A binder at this site has to cover exposed nonpolar side chains while satisfying the polar groups scattered among them, on a surface made mostly of strands and loops. The target is a coil containing protein from unclassified Caudoviricetes, possibly a single domain of it.

Target sequence: MTKHRHYDLIVAKAANMDLVVFIKLGDQWQVTGCHDNQVINIASHYDYFLCLHQHKEACLHWLKGGEIECLEGGTWLPFRRSHEWKKEAAVMNPTTKIRIKPKKEKRWIAYNRTTGSTYGTFDTKEVCEGYHPEHQHIEIEAEV

Starting minibinder, 80 residues: SAFEAAARAILRIMEKLTPEERAEAERILAGLGNDPPKEDVERLVEILARRGGISKDRAAQFVLQIFENGTPAFEEVRNQ

In silico complex, binder last:
Amino acid sequence: MTKHRHYDLIVAKAANMDLVVFIKLGDQWQVTGCHDNQVINIASHYDYFLCLHQHKEACLHWLKGGEIECLEGGTWLPFRRSHEWKKEAAVMNPTTKIRIKPKKEKRWIAYNRTTGSTYGTFDTKEVCEGYHPEHQHIEIEAEV
Amino acid sequence: SAFEAAARAILRIMEKLTPEERAEAERILAGLGNDPPKEDVERLVEILARRGGISKDRAAQFVLQIFENGTPAFEEVRNQ
Repeated sequence: MTKHRHYDLIVAKAANMDLVVFIKLGDQWQVTGCHDNQVINIASHYDYFLCLHQHKEACLHWLKGGEIECLEGGTWLPFRRSHEWKKEAAVMNPTTKIRIKPKKEKRWIAYNRTTGSTYGTFDTKEVCEGYHPEHQHIEIEAEV
Repeated sequence: SAFEAAARAILRIMEKLTPEERAEAERILAGLGNDPPKEDVERLVEILARRGGISKDRAAQFVLQIFENGTPAFEEVRNQ
């Protein structure tokens, strides 16, 4: 007897009906509606993915080709895995910390060398200089 | 509802299809409740996206609504 292609996924879902199920339809990942707690309808010829509800948004972003990060030893690292689901996946673990990668842009601050005060952020050097012409003007990388 | 909106969106796009595209889309839609091949679903999503002027992601979202709610519910919307 051969196991269902998605045997481990079906078992995991049966053990926790709150798990989020994703299906790949027409090369596009979608969240399935969990319409019925009593029925698991997983077909062998489709691709599926599973995650804990707490990871739903980051997981969907990642399945759709977006970038996410995972916290490893105090550092946010790129999450680089195939979209093939495995029962050991990080998104099956409630202690996993994942996030959608923050967007970073170049910004400007003004710095008063005398007082140590900072002002900002500003979109351009010219705007920064306009508000604080007498301060030092410093380019930074900021999360937006 | 999200299902009713998706069904009506699909029906509006189908009015824009060529006869060949419409025949293909109708065949695939009729088979959604009968475990359709991945290639048929991919083709339907492509037709809807192209003729509807929407992303493949959005078209797939509409198709998923039919897939989950069933073809009888879709036919009820069509017959209104």

All complexes described here were modelled, and the binding outcomes were predicted from them rather than measured.

At the start, the binder's fourth helix lay across target Leu25, Gln28 and Gln30 and reached the loop around Thr32. Binder residues 35 and 36, in a loop, joined the beginning of the third helix in meeting target His45 and Tyr46. Salt bridges linked binder Lys38 to target Asp47 and binder Asp57 to target Lys64.

## Trial 1: Lys56Ile/Glu68Asp

The fourth-helix edits Lys56Ile/Glu68Asp ranked far worse than the starting design. Binder Lys56 had rested against target Gln28, while Glu68 had touched target Thr32 and hydrogen-bonded to His35 and the Gly33 backbone. The variant could not be placed reliably. Aspartate keeps the charge but is one methylene shorter and may not have reached those partners, although neither edit was tested alone.

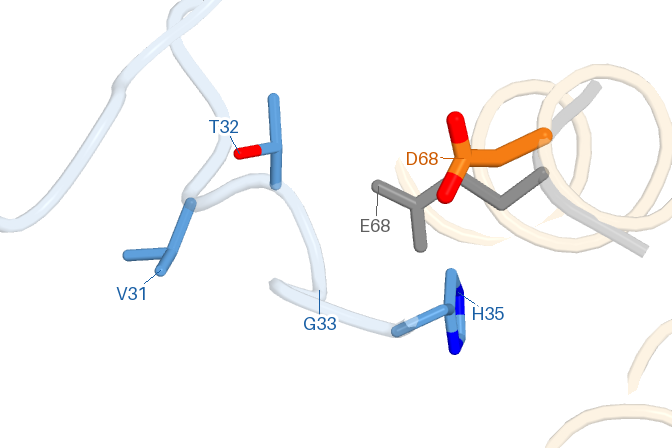
Glu68Asp laid onto the earlier pose near target Thr32, Gly33 and His35, with the old side chain gray, the new one orange and target residues blue. Only one of the repeated predictions is pictured each time, with dashes for its possible hydrogen bonds; the text goes by what most predictions agree on, which may be fewer bonds.

## Trial 2: Gln61His/Thr71Ser

With Gln61His/Thr71Ser, predicted affinity was higher, and both edits were kept. Binder residue 61, in the fourth helix, only grazed target Gln30 before and after, and residue 71, in the fifth, had no lasting contact. Elsewhere, binder Phe67 gained contact with target Ile23, and the Asp35 backbone formed a hydrogen bond to target His45. The benefit may have come indirectly, through a small adjustment of fit.

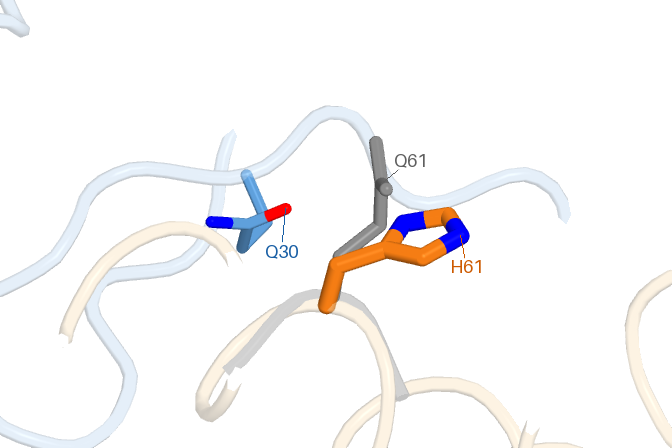
Gln61His beside target Gln30.

## Trial 3: Asp35Leu/Ile47Leu/Phe62Tyr

Asp35Leu/Ile47Leu/Phe62Tyr strengthened the modelled interaction and gave the best design so far. Binder Asp35 had engaged only target His45. Leucine kept the backbone hydrogen bond to it and settled against target Asn41, Ala43 and Tyr46, where a methyl group and an aromatic ring offer nonpolar surface. Binder residues 47 and 62 stayed off the interface, making Leu35 the likeliest contributor, though this trial did not isolate it.

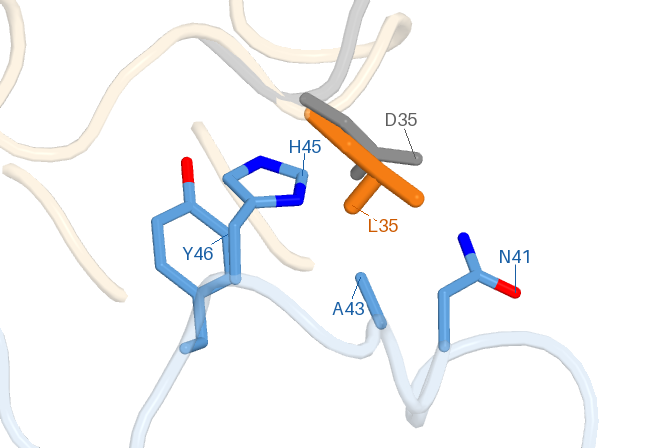
Asp35Leu with target Asn41, Ala43, His45 and Tyr46.

## Trial 4: Leu35Phe/Val45Tyr/Glu68Asp

Leu35Phe/Val45Tyr/Glu68Asp was expected to be a far weaker binder and was set aside. No dependable pose emerged. Aromatic rings may have crowded the places where binder Leu35 met target Ala43 and Tyr46 and binder Val45 met target Gly26. Shortening Glu68 again put its bond to target Gly33 at risk, but the three effects could not be separated.

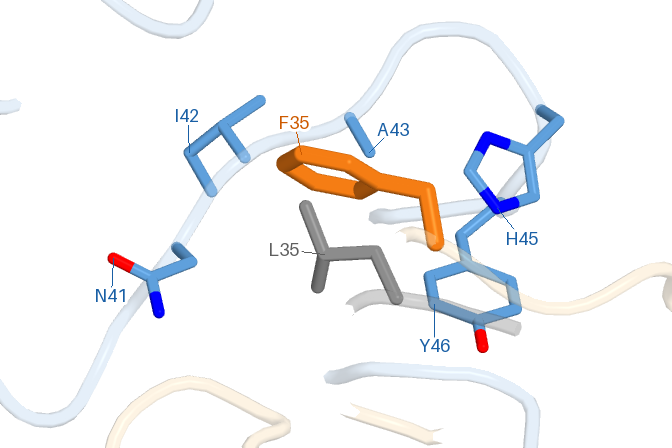
Leu35Phe laid onto the earlier pose, near target Asn41, Ala43, His45 and Tyr46.

## Trial 5: His61Gln

The reversion His61Gln made predicted affinity much lower, so histidine stayed. Either side chain only brushed target Gln30, although binder Val45 lost its contact with target Gly26. This single edit showed that His61 mattered in the current design, but the contacts did not explain so large an effect.

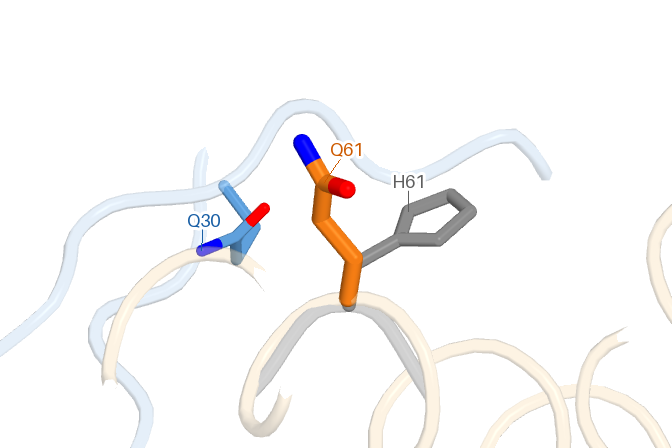
His61Gln next to target Gln30.

## Trial 6: Phe67Met

Phe67Met, in the fourth helix, was superior by the score and was carried forward. The phenyl ring had lain against target Ile23 and Tyr46. Methionine touched target Leu25 and Tyr46, while binder Leu64 picked up the contact with Ile23. A flexible nonpolar chain may have let these two binder residues share the hydrophobic patch more closely than a rigid ring allowed.

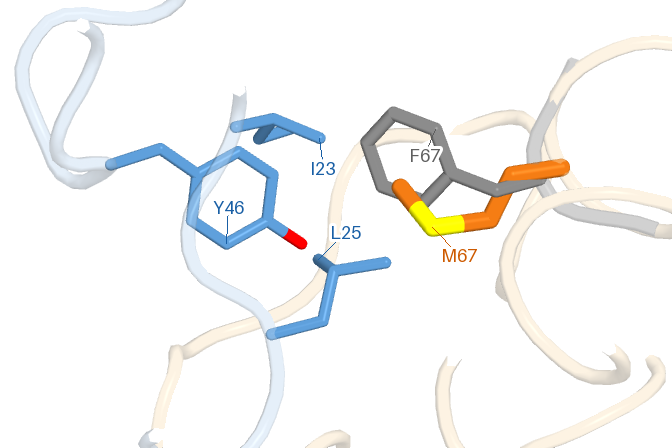
Phe67Met among target Ile23, Leu25 and Tyr46.

## Trial 7: Ala60Leu

Ala60Leu ranked far worse than the best design so far. The alanine methyl had fitted against target Gln28 and Gln30, where the fourth helix crossed the strand, and with leucine the binder's placement became uncertain. There was probably too little room for a large branched side chain.

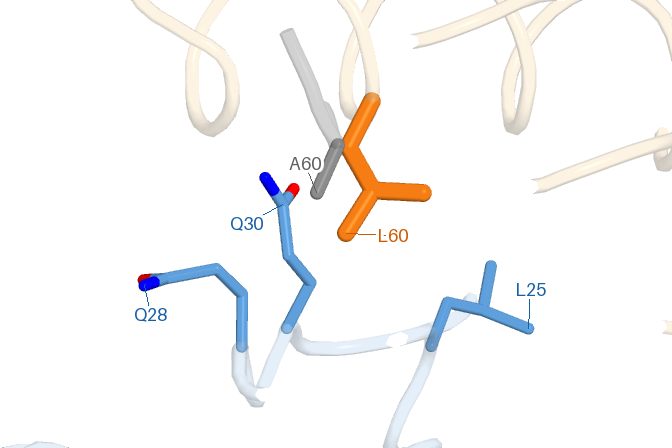
Ala60Leu with target Leu25, Gln28 and Gln30.

## Trial 8: Leu35Asp

The modelled interaction became weaker with Leu35Asp. Leucine had covered target Ala43 and Tyr46 and bonded through its backbone to His45, whereas aspartate only skimmed Ala43 and His45. This reversion isolated the value of Leu35, plausibly because a carboxylate is costly to strip of water beside nonpolar groups.

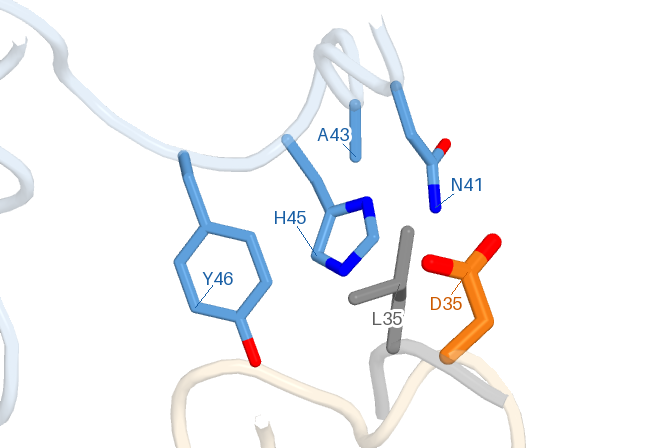
Leu35Asp near target Asn41, Ala43, His45 and Tyr46.

## Trial 9: Leu35Ser

Leu35Ser was far inferior by the score. The binder adopted a different pose, with residue 35 away from target Ala43, His45 and Tyr46 and faintly touching target Ala15 and Asn16. Since serine is neutral, avoiding a charge here was evidently not enough. Leucine's nonpolar bulk appeared to help anchor the loop.

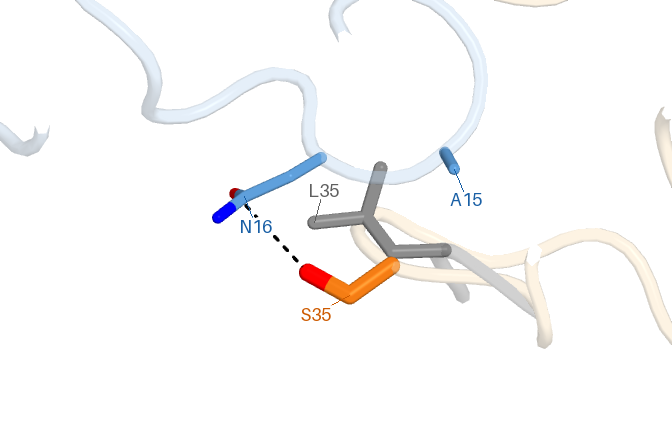
Leu35Ser near target Ala15 and Asn16, with the old binder laid onto the new pose.

## Trial 10: Glu42His/Asp57Trp/Ala60Ser

Glu42His/Asp57Trp/Ala60Ser left predicted affinity about the same and was not adopted. Binder His42 still touched target Gly26, without placing a negative charge near target Asp27. Trp57 gave up the salt bridge to target Lys64 and the side-chain hydrogen bond to Gln30, but lay against both and Gln28, and bonded to the target Trp29 backbone. Ser60 added a hydrogen bond to the target Leu25 backbone. Gains and losses may have cancelled.

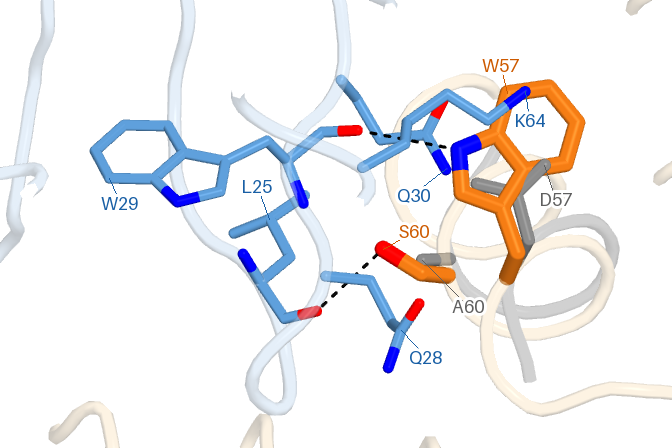
Asp57Trp and Ala60Ser with target Leu25, Gln28, Trp29, Gln30 and Lys64.

## Trial 11: Ala60Ser/Met67Leu

Ala60Ser/Met67Leu ranked about level with the best design so far, which was retained. Serine kept alanine's contacts and added hydrogen bonds to target Gln30 and the Leu25 backbone. Leu67 scarcely reached target Leu25 and Tyr46, which methionine had covered, and binder Val41 and Leu64 lost target Tyr46 and Ile23, respectively. New polar bonds may have offset looser packing, or both edits may have mattered little.

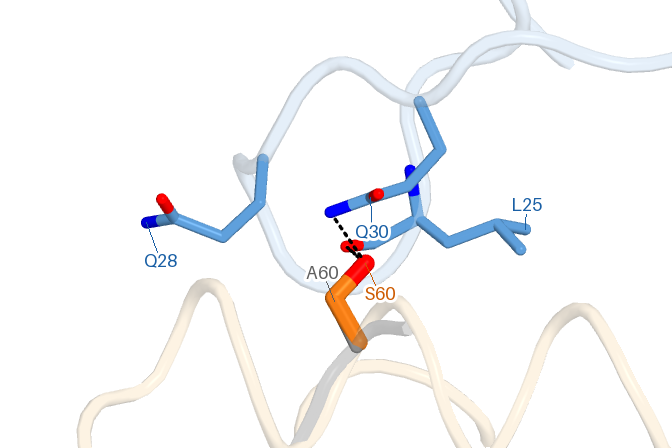
Ala60Ser beside target Leu25, Gln28 and Gln30.

## Trial 12: Leu35Ile/Ala60Ser/Glu68Ser

Predicted affinity was much lower for Leu35Ile/Ala60Ser/Glu68Ser. Ser60 made the same bonds as in the previous trial, but Ile35 touched only target His45, and Ser68 lost the hold on target Thr32 and Gly33. Binder Lys38 also came away from target His45 and Tyr46, and binder Leu64 from target Ile23. Because Ser60 had twice appeared in tolerated combinations, isoleucine's different branching or the short reach of Ser68 was the likelier cause.

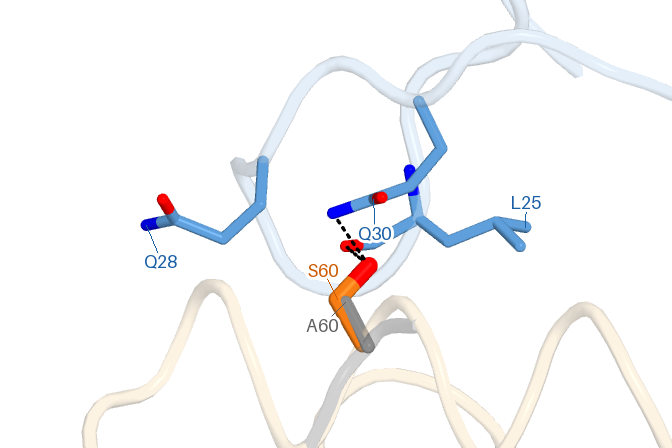
Ala60Ser shown with target Leu25, Gln28 and Gln30.

## Trial 13: Lys38Glu/Leu64Met

Lys38Glu/Leu64Met made the modelled interaction far weaker, and no convincing complex formed. Binder Lys38 had lain along target His45 and Tyr46 and paired with target Asp47, so glutamate probably turned attraction into repulsion. Methionine may also have disturbed the fit of binder residue 64 against target Ile23, Leu25 and Gln30. The share of each edit remained unknown.

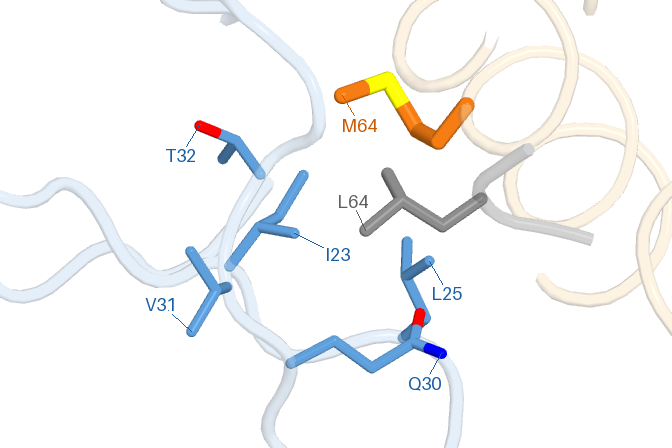
Leu64Met near target Ile23, Leu25, Gln30 and Thr32.

## Trial 14: Val45Met/Leu64Val

Val45Met/Leu64Val was roughly equal by the score and was not kept. The shorter Val64 retained target Gln30 but lost Ile23 and Leu25. In the third helix, Met45 reached target Leu25 and Gln28, where valine had only grazed Leu25, and binder Val63 also met Leu25. Coverage lost from one position was perhaps restored from others.

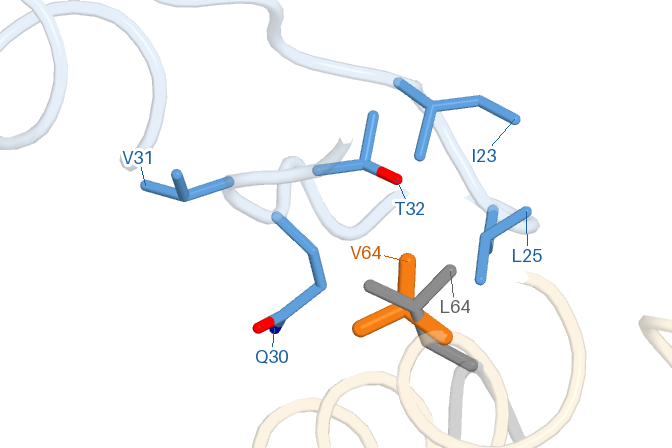
Leu64Val with target Ile23, Leu25, Gln30 and Thr32.

## Trial 15: Pro36Lys/Glu42Trp/Leu64Val

Pro36Lys/Glu42Trp/Leu64Val was expected to be a much weaker binder. Lys36 preserved the backbone hydrogen bonds to target His45 and Tyr46, Trp42 extended from target Gly26 onto Leu25 and Gln28, and Val64 exchanged target Ile23 for Thr32. Binder Asn34 gained bonds to target Asn41 and His45, but binder Leu35 lost its His45 bond and Tyr46 contact, and Lys38 lost its salt bridge. Removing proline's restraint or adding tryptophan's bulk may have shifted the loop, at a cost the new contacts did not repay.

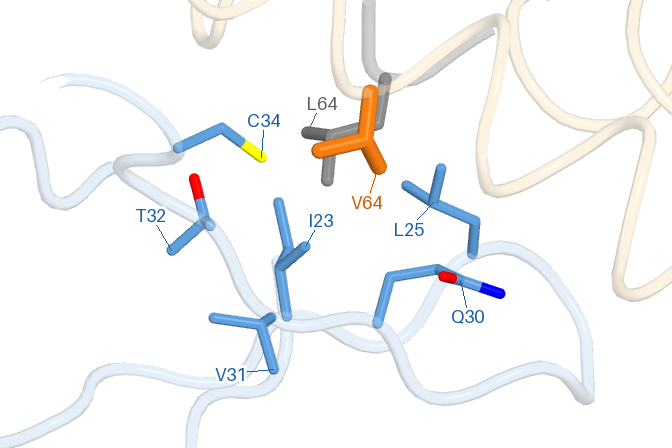
Leu64Val beside target Ile23, Leu25, Gln30, Thr32 and Cys34.

## Trial 16: Val41Pro

With Val41Pro, the design ranked far worse and had no well-defined pose. Binder Val41 had bridged target Leu25 and Tyr46 from the third helix. Proline lacks the amide hydrogen used in helical bonding, so it probably distorted the helix as well as altering this nonpolar contact.

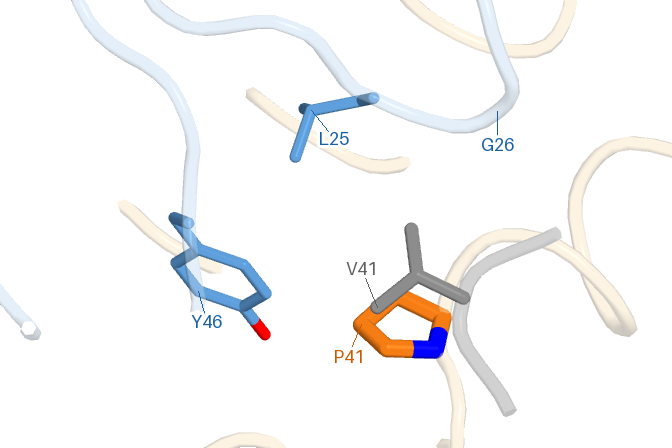
Val41Pro laid onto the earlier pose, near target Leu25, Gly26 and Tyr46.

## What the target wants from a binder

The best design overall came from trial 6 and carried Asp35Leu/Ile47Leu/Gln61His/Phe62Tyr/Phe67Met/Thr71Ser. It ranked far better than the start, and its interface was predicted with confidence.

Final sequence: SAFEAAARAILRIMEKLTPEERAEAERILAGLGNLPPKEDVERLVELLARRGGISKDRAAHYVLQIMENGSPAFEEVRNQ

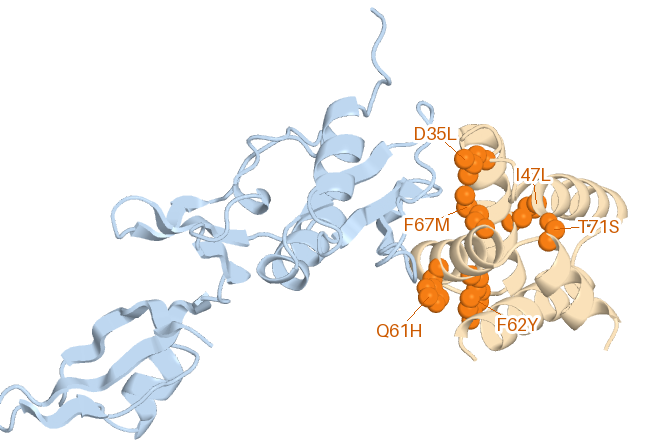
The whole final complex, with the target pale blue, the binder pale orange and side chains that differ from the start as orange spheres.

The predictions favored well-fitted nonpolar side chains over target Ile23, Leu25, Ala43 and Tyr46. Single edits supported leucine at binder position 35 and methionine at 67, with Val41 and Leu64 completing the cover. They also favored a small residue at 60 and, for reasons the contacts left unclear, histidine at 61.

Around this core, the favored design kept backbone hydrogen bonds from its loop to target His45 and Tyr46, a positive Lys38 facing target Asp47, and a Glu68 long enough to reach target Gly33. The evidence for those two side chains came only from combined edits. Binder positions 42, 45, 57 and 64 accepted substitutions in some combinations, without gain.

The predictions argued against small polar residues at 35, bulk at 60 and proline at 41, and less certainly against charge reversal at 38 or shortening at 68. Extra contacts brought no predicted advantage when the established hold on the target's His45 and Tyr46 loop was loosened.